The starting design is a 90-residue helical minibinder that sits with its first and third helices against an acyl carrier protein from Kroppenstedtia. All structures and binding outcomes here are computed, not measured.

Target sequence: MTKEKVKQMFIDCFELSMTKDELKDDVALFGPNSPFGLDSMDILKFITIIKDEFQINLGSIRTDTFSTVNQITQTIEEHQGAPAQNS

Starting binder: SEEEEMGRRMRRMLEKMRRVYEENAEEEGDELRRLYEEYGGEMQEMREEFLRILERPRSEESERELRRIREGAHDYALAFVELYVRLKNN

Predicted structure:
Amino acid sequence: MTKEKVKQMFIDCFELSMTKDELKDDVALFGPNSPFGLDSMDILKFITIIKDEFQINLGSIRTDTFSTVNQITQTIEEHQGAPAQNS
Amino acid sequence: SEEEEMGRRMRRMLEKMRRVYEENAEEEGDELRRLYEEYGGEMQEMREEFLRILERPRSEESERELRRIREGAHDYALAFVELYVRLKNN
């Protein structure tokens, strides 16, 4: 769903040779610890893709907003007004 | 070397900042120009210092300073991104 979409979009955006199943939810995507060699400026490219796909305005971002797939997915869901549901 | 690769990454981050500025300057005006001059200028100074330290004999202190600049460059790029996103939403 949203998380799987985010993974596929990330892989496609940066032309990575991997599948979304191989992309860990908590791996650093950008910055000095990125295993993909992506720096913080690459975040801007991905923000544009996210905004267009999900029709959201991300407002401001914090140091950890784009740190991992989990954080990005959570941010998208918060902007869509679809908070986590109880069972 | 890893340090030479870091020098190239800092140059690429600067190039990306310049592109953001050039592509959006007409829409965003003087606020984006000030942001780019401040953050791009500081990144350029960090890169120049990084390259100067690379020309010196290696020591524990120079290795520590190279790591500090590397981390600082990434932090500065992230700060630019945060401020640019905020600017675009005004």

Target M41 lies among binder M13, K16 and M17 from helix 1 and A77, F80 and V81 from helix 3. Binder K16 also forms salt bridges with target D39 and D42. Helix 3 runs from the target loop around P32, across helical I43 and L44, to the loop spanning N57 to T63.

## Design 1: Y84F/N89D

In binder helix 3, Y84 rests on target L44, while N89 hydrogen-bonds to target N57 and the G59 backbone. Does Y84F/N89D improve the fit?

Yes, predicted binding improves, and both mutations carry forward. F84 keeps the L44 contact without the hydroxyl. D89 keeps the G59 bond and trades N57 for a salt bridge with target K51 and contact with L58. Elsewhere, binder H74 gains a hydrogen bond to target S40. The new charge pair plausibly helps, though neither mutation is tested alone.

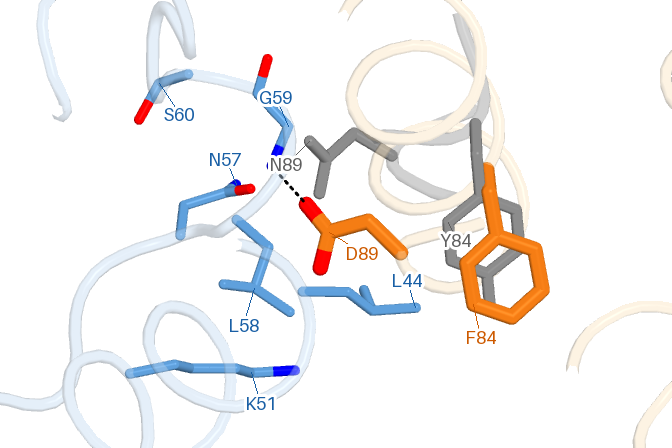
Y84F/N89D, with old side chains in gray, new ones in orange, and target residues including L44, K51 and G59 in blue. Only one of the repeated predictions is pictured each time, with dashes for its possible hydrogen bonds; the text follows the consensus of the predictions, so the two can differ.

## Design 2: H74I

Binder H74 lies against target G31, P32 and D39 and hydrogen-bonds to S40. Is H74I worth making for tighter binding?

No, it is predicted to bind worse than the best design so far. Of those partners, isoleucine keeps only P32. Its branched, nonpolar side chain probably cannot cover this loop as a flat ring does.

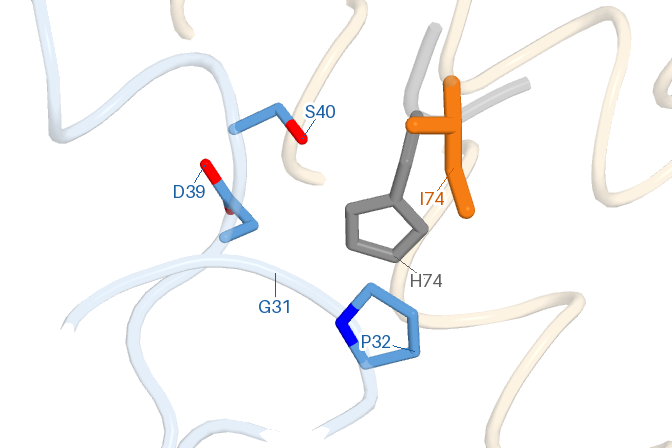
H74I beside target G31, P32, D39 and S40.

## Design 3: L78I/F84I

Binder L78 touches target T63 and D64, and binder F84 covers target L44. How should L78I/F84I rank against the best design so far?

Far below it, by prediction. I78 shifts to target S40 and I43, I84 still meets L44, and binder H74 loses its backbone hydrogen bond with S40. Both sites stay hydrophobic, so shape is the likely problem: isoleucine branches closer to the backbone than either original.

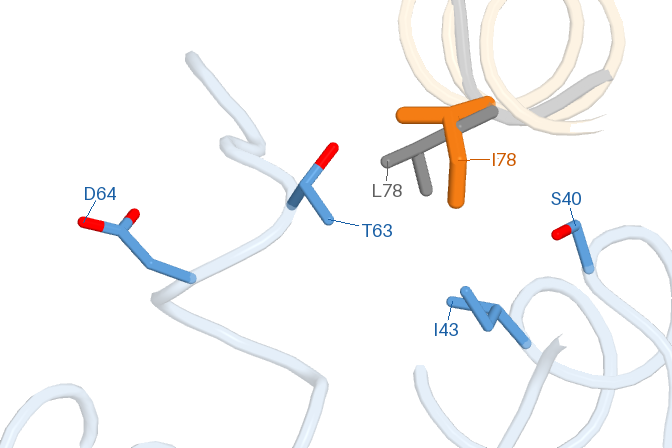
L78I with target S40, I43, T63 and D64.

## Design 4: K16R/A77G

Binder K16 pairs with target D39 and D42, and binder A77 nestles against target M41. Does K16R/A77G leave affinity intact?

No, predicted affinity drops. Arginine preserves the salt bridges, but glycine only grazes target S40 and M41. Losing alanine's methyl group may loosen both the packing and the helix, although arginine could share the blame.

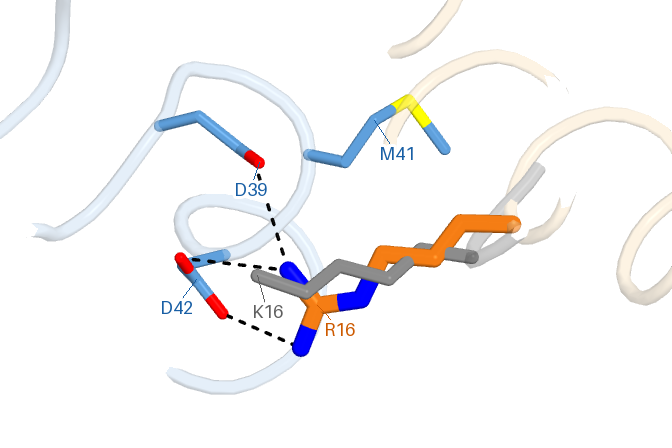
K16R near target D39, M41 and D42.

## Design 5: K16M/E82M

Binder K16 supplies a positive charge to target D39 and D42, while binder E82 leans on target T63. Would K16M/E82M be a gain or a loss?

A large predicted loss. M16 touches target M41 but cannot form salt bridges. M82 adds contact with target I61, and binder R12 pairs with D39. The missing charge at position 16 probably outweighs these additions.

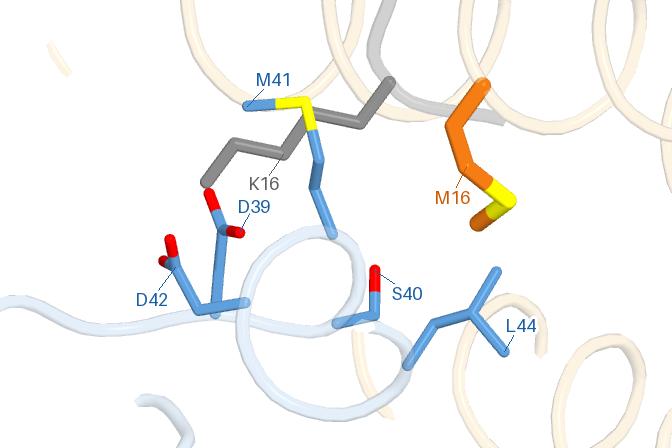
K16M beside target D39, M41 and D42.

## Design 6: K16R/R70A

Binder K16 bridges to target D39 and D42, and binder R70 lies against target P32, bonding to its backbone. Would K16R/R70A hurt the binder's grip?

Yes, modelled binding weakens sharply. R16 again keeps the salt bridges, whereas A70 hardly reaches P32, and binder H74 loses a hydrogen bond to target S40. A looser hold on the loop is a plausible cause, but K16R is not cleared.

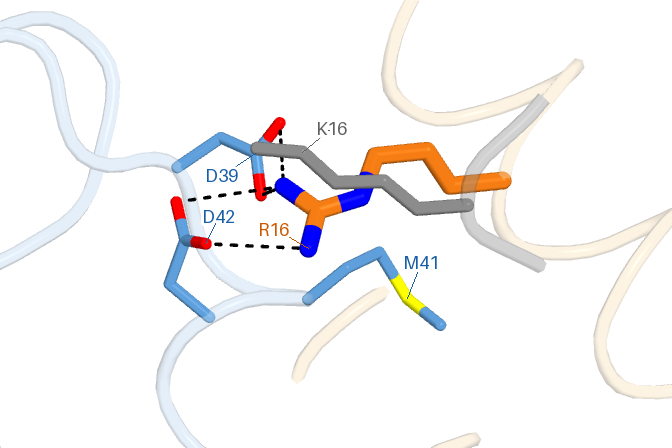
K16R with target D39, M41 and D42.

## Design 7: H74F/L78F

Binder H74 spans target G31, P32, D39 and S40, and binder L78 meets target T63 and D64. Does H74F/L78F improve complementarity?

No, predicted binding is about the same, and neither mutation is kept. F74 retains the loop contacts and the backbone bond with S40, losing histidine's additional hydrogen bond. F78 touches target S40, I43 and T63. Set beside H74I, this suggests that a ring matters at 74, though the two mutations could offset each other.

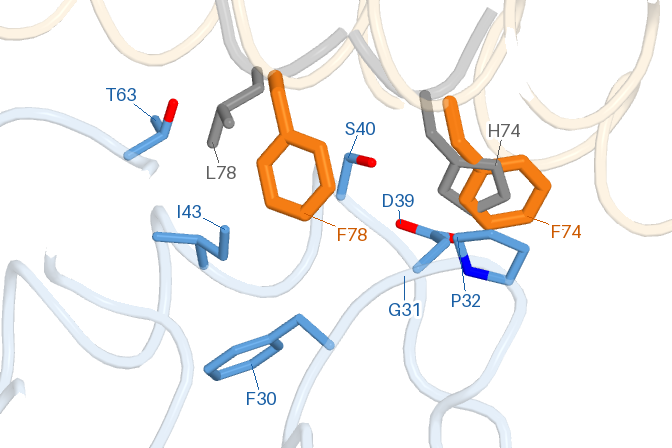
H74F/L78F among target G31, P32, D39, S40, I43 and T63.

## Design 8: F84D/R86M

Binder F84 sits on target L44, while binder R86 only brushes target G59. Is F84D/R86M worth synthesizing?

No, it is expected to bind far worse. D84 largely gives up L44, and M86 remains marginal at G59. The likelier cause is the short, charged aspartate, a poor partner for leucine.

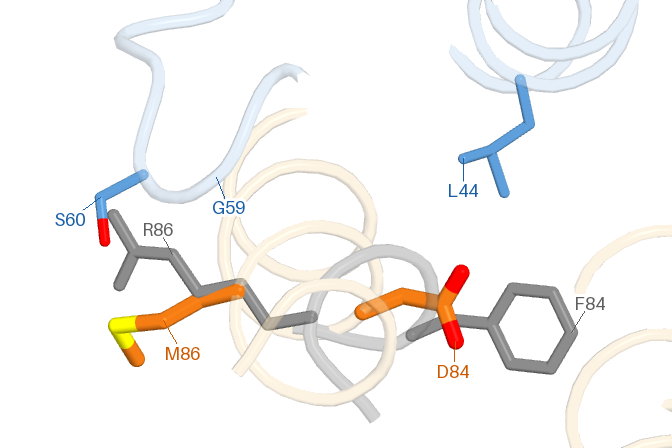
F84D/R86M near target L44, G59 and S60.

## Design 9: F80W/V81F

Binder F80 and V81 both contact target M41, and V81 also meets target L44. Where does F80W/V81F rank against the best design so far?

Far below it in predicted binding. The complex has no reliable modelled arrangement, so new contacts cannot be described. Enlarging both residues may overcrowd the hydrophobic center.

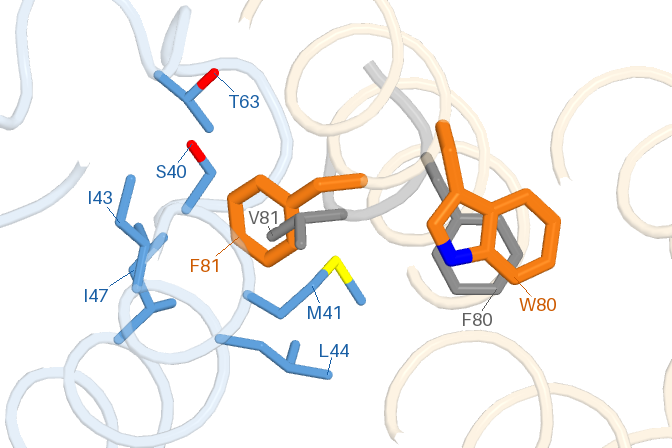
F80W/V81F with target M41, I43, L44 and I47.

## Design 10: L78V/V81A

Binder L78 reaches target T63 and D64, and binder V81 lies across target M41 and L44. Does affinity survive L78V/V81A?

No, computed affinity falls steeply. V78 keeps only T63 and A81 only L44. The smaller side chains probably leave the interface underfilled.

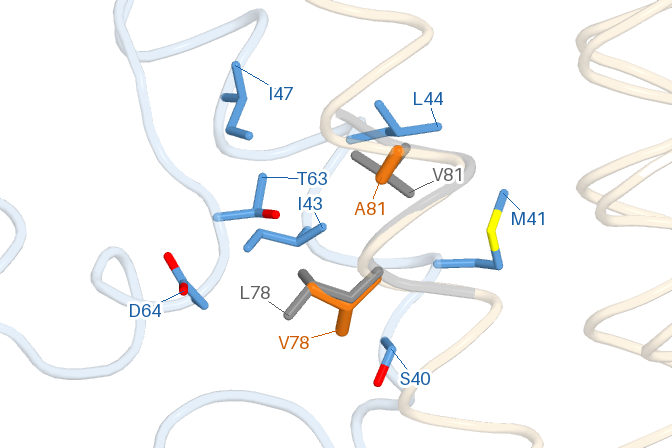
L78V/V81A beside target M41, L44, T63 and D64.

## Design 11: E82I

Binder E82 touches target T63 without forming a salt bridge to the target. Is E82I a gain or a loss?

A predicted gain, and E82I joins Y84F/N89D in the best design so far. Isoleucine contacts target I61 as well as T63. Nearby, binder V81 reaches target I43, binder V85 meets target I47, and binder R86 bonds to the I61 backbone. A nonpolar side chain likely suits I61 and lets the helix settle more snugly.

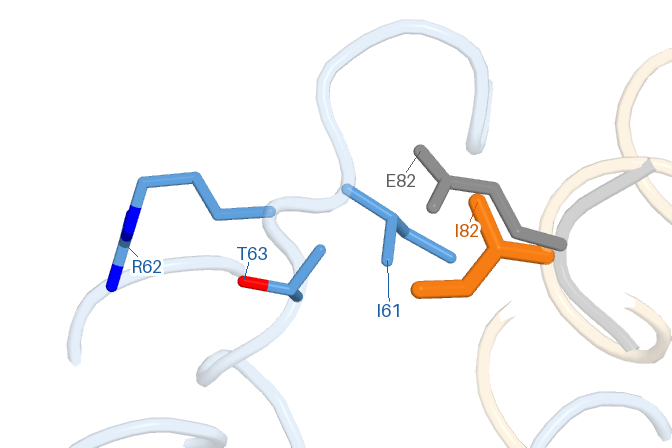
E82I against target I61, R62 and T63.

## Design 12: E42R/I82E

Binder E42, in helix 2, has no lasting contact with the target, while binder I82 touches target I61 and T63. Would E42R/I82E loosen the grip?

Yes, predicted binding weakens. R42 also stays out of the interface, and the restored glutamate loses I61. This mirrors design 11 and points to position 82, though an effect of E42R remains possible.

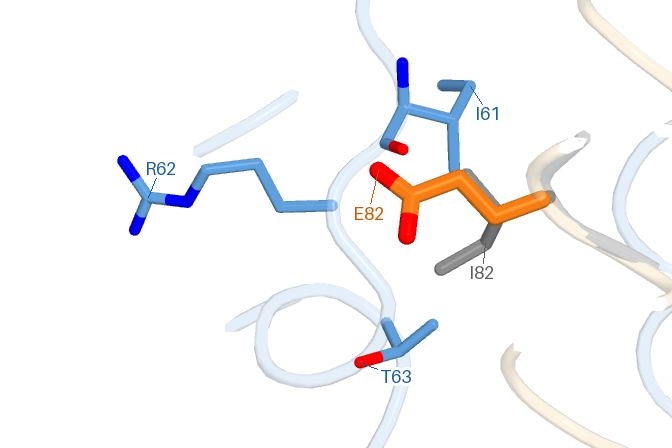
I82E against target I61, R62 and T63.

## Design 13: A77I/L78F

Binder A77 adjoins target M41, and binder L78 rests on target T63. Does A77I/L78F make the surfaces fit better?

No, modelled binding is much worse, even though I77 adds target S40 and F78 adds target I43. Binder V20 loses target L44, and binder H74 loses target D39. Since L78F is tolerated in design 7, crowding at 77 is the likelier cause, although the backgrounds differ.

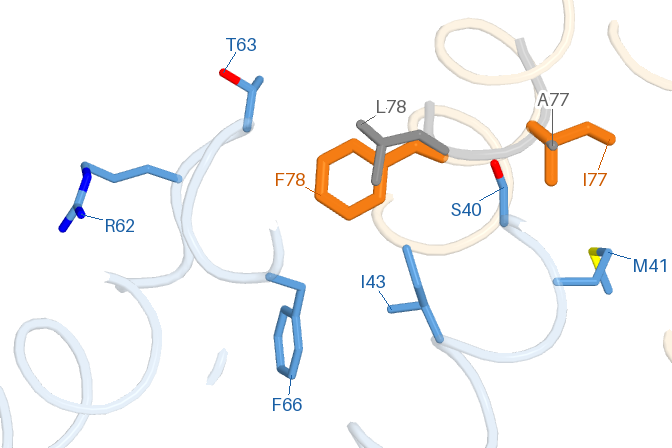
A77I/L78F among target S40, M41, I43 and T63.

## Design 14: L83G/R86A

Binder L83 makes no consistent target contact, and binder R86 hydrogen-bonds to the backbone of target I61. Is L83G/R86A worth making?

Yes, it is predicted to bind better, and both mutations carry forward. G83 stays off the target and A86 only skims target G59. Binder R70 bonds to the target P32 backbone and binder D89 gains contact with G59, but the I61 bond and a few other interactions disappear. The contacts do not readily explain the improvement.

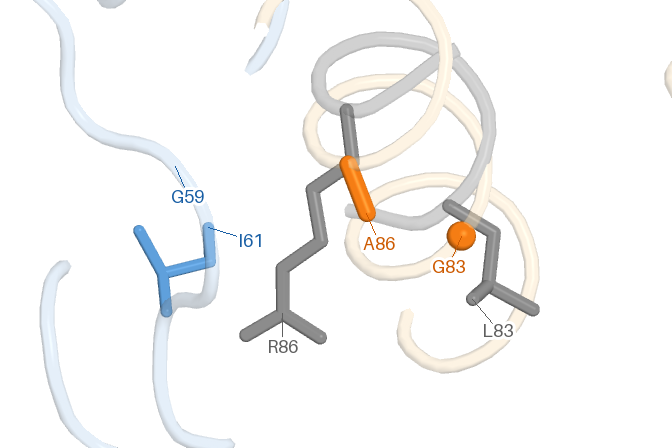
L83G/R86A with target G59 and I61.

## Design 15: H74K/D89S

Binder H74 covers target G31, P32 and D39, while binder D89 pairs with target K51 and bonds to the L58 and G59 backbone. How does H74K/D89S compare with the best design so far?

Its predicted binding ranks far lower, with no dependable placement on the target. Removing both the ring and the negative charge may release the two ends of helix 3's binding surface.

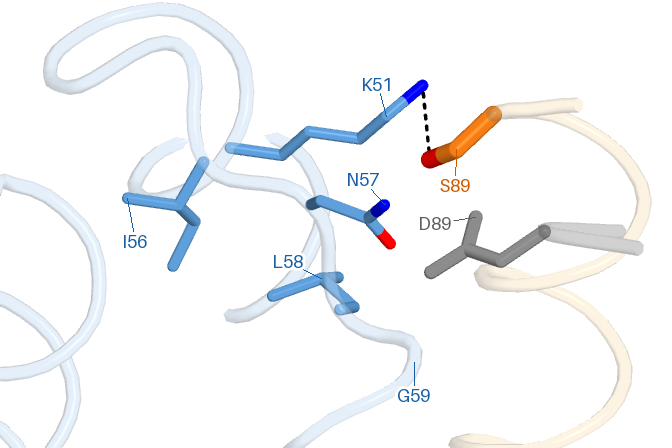
D89S near target K51, N57, L58 and G59.

## Design 16: E71A/V85K

Binder E71 touches target P32, and binder V85 sits loosely by target L44, I47, L58, G59 and I61. Does E71A/V85K preserve affinity?

No, predicted affinity declines. A71 still touches P32, and K85 contacts I47 and bonds to the G59 backbone. However, binder D89 loses its K51 salt bridge and L58 bond with the target. Lysine may disturb that pairing while bringing charge into largely nonpolar surroundings.

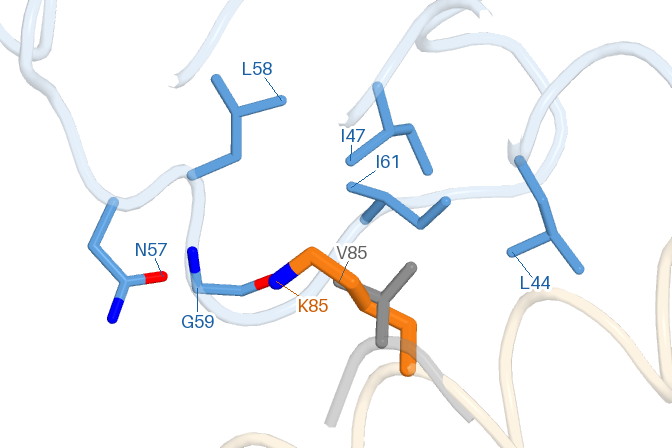
V85K among target L44, I47, L58, G59 and I61.

## Design 17: L78H/V81Q

Binder L78 meets target T63, and binder V81 fits against target M41, I43 and L44. Would L78H/V81Q bring a gain or a loss?

A large computed loss, and the binding arrangement becomes too uncertain to assign contacts. Polar groups here would probably shed water without finding enough hydrogen-bond partners in return.

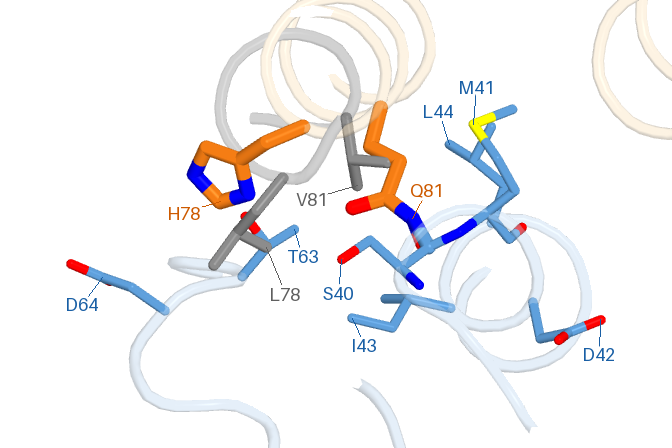
L78H/V81Q with target M41, I43, L44 and T63.

## Design 18: R70K/V85S

Binder R70 bonds to the backbone of target P32, and binder V85 lightly borders the patch around target I47. Would R70K/V85S weaken the hold?

Yes, binding is expected to weaken. K70 touches P32 without the hydrogen bond, and S85 only grazes target I47 and G59. Lysine's shorter reach may matter, as may serine's polarity and lower helix preference.

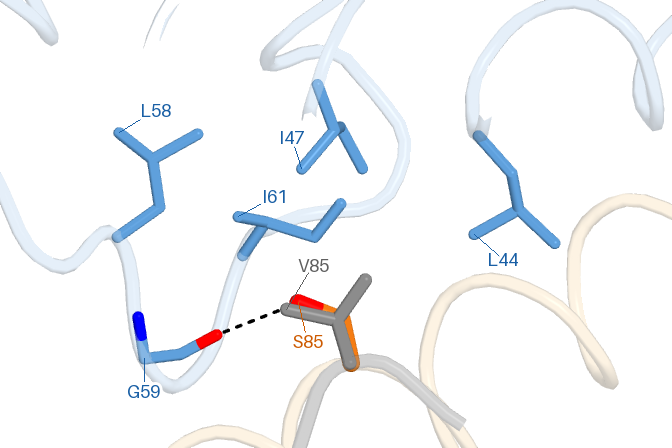
V85S beside target L44, I47, L58, G59 and I61.

## The best design and what the target favors

Design 14 is the best overall, carrying E82I/L83G/Y84F/R86A/N89D. It is predicted to bind far better than the start, with a confidently modelled interface.

Final binder: SEEEEMGRRMRRMLEKMRRVYEENAEEEGDELRRLYEEYGGEMQEMREEFLRILERPRSEESERELRRIREGAHDYALAFVIGFVALKDN

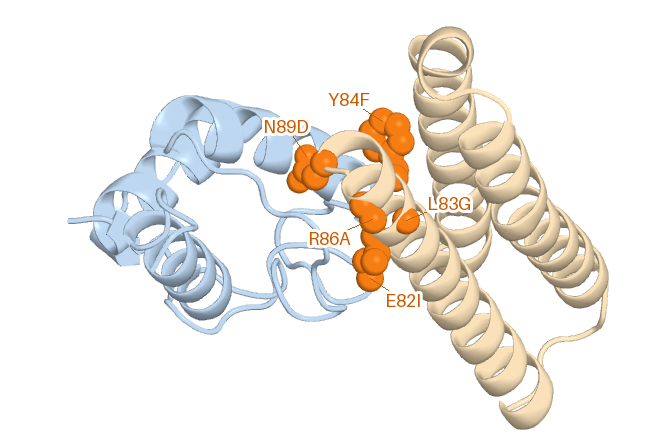
The final complex, with the target in pale blue, the binder in pale orange, and side chains that differ from the start as orange spheres.

The predictions favor a closely fitted hydrophobic center over target M41, I43 and L44. The binder supplies it with M13, M17, V20, a small A77, F80, a medium-sized V81 and an aromatic F84. Alongside, leucine at 78 and isoleucine at 82 suit the target's I61 to T63 loop. E82I is the only improvement traced to a single mutation.

Around this center, they favor a positive binder residue at 16 for target D39 and D42, arginine at 70 for the target P32 backbone, a flat ring at 74 for the same loop, and aspartate at 89 for target K51. Most of these preferences are inferred from paired mutations.

They disfavor designs that remove those outer anchors, resize binder positions 77, 80 or 81, or place polar or charged side chains at 78, 81, 82 or 85, or aspartate at 84.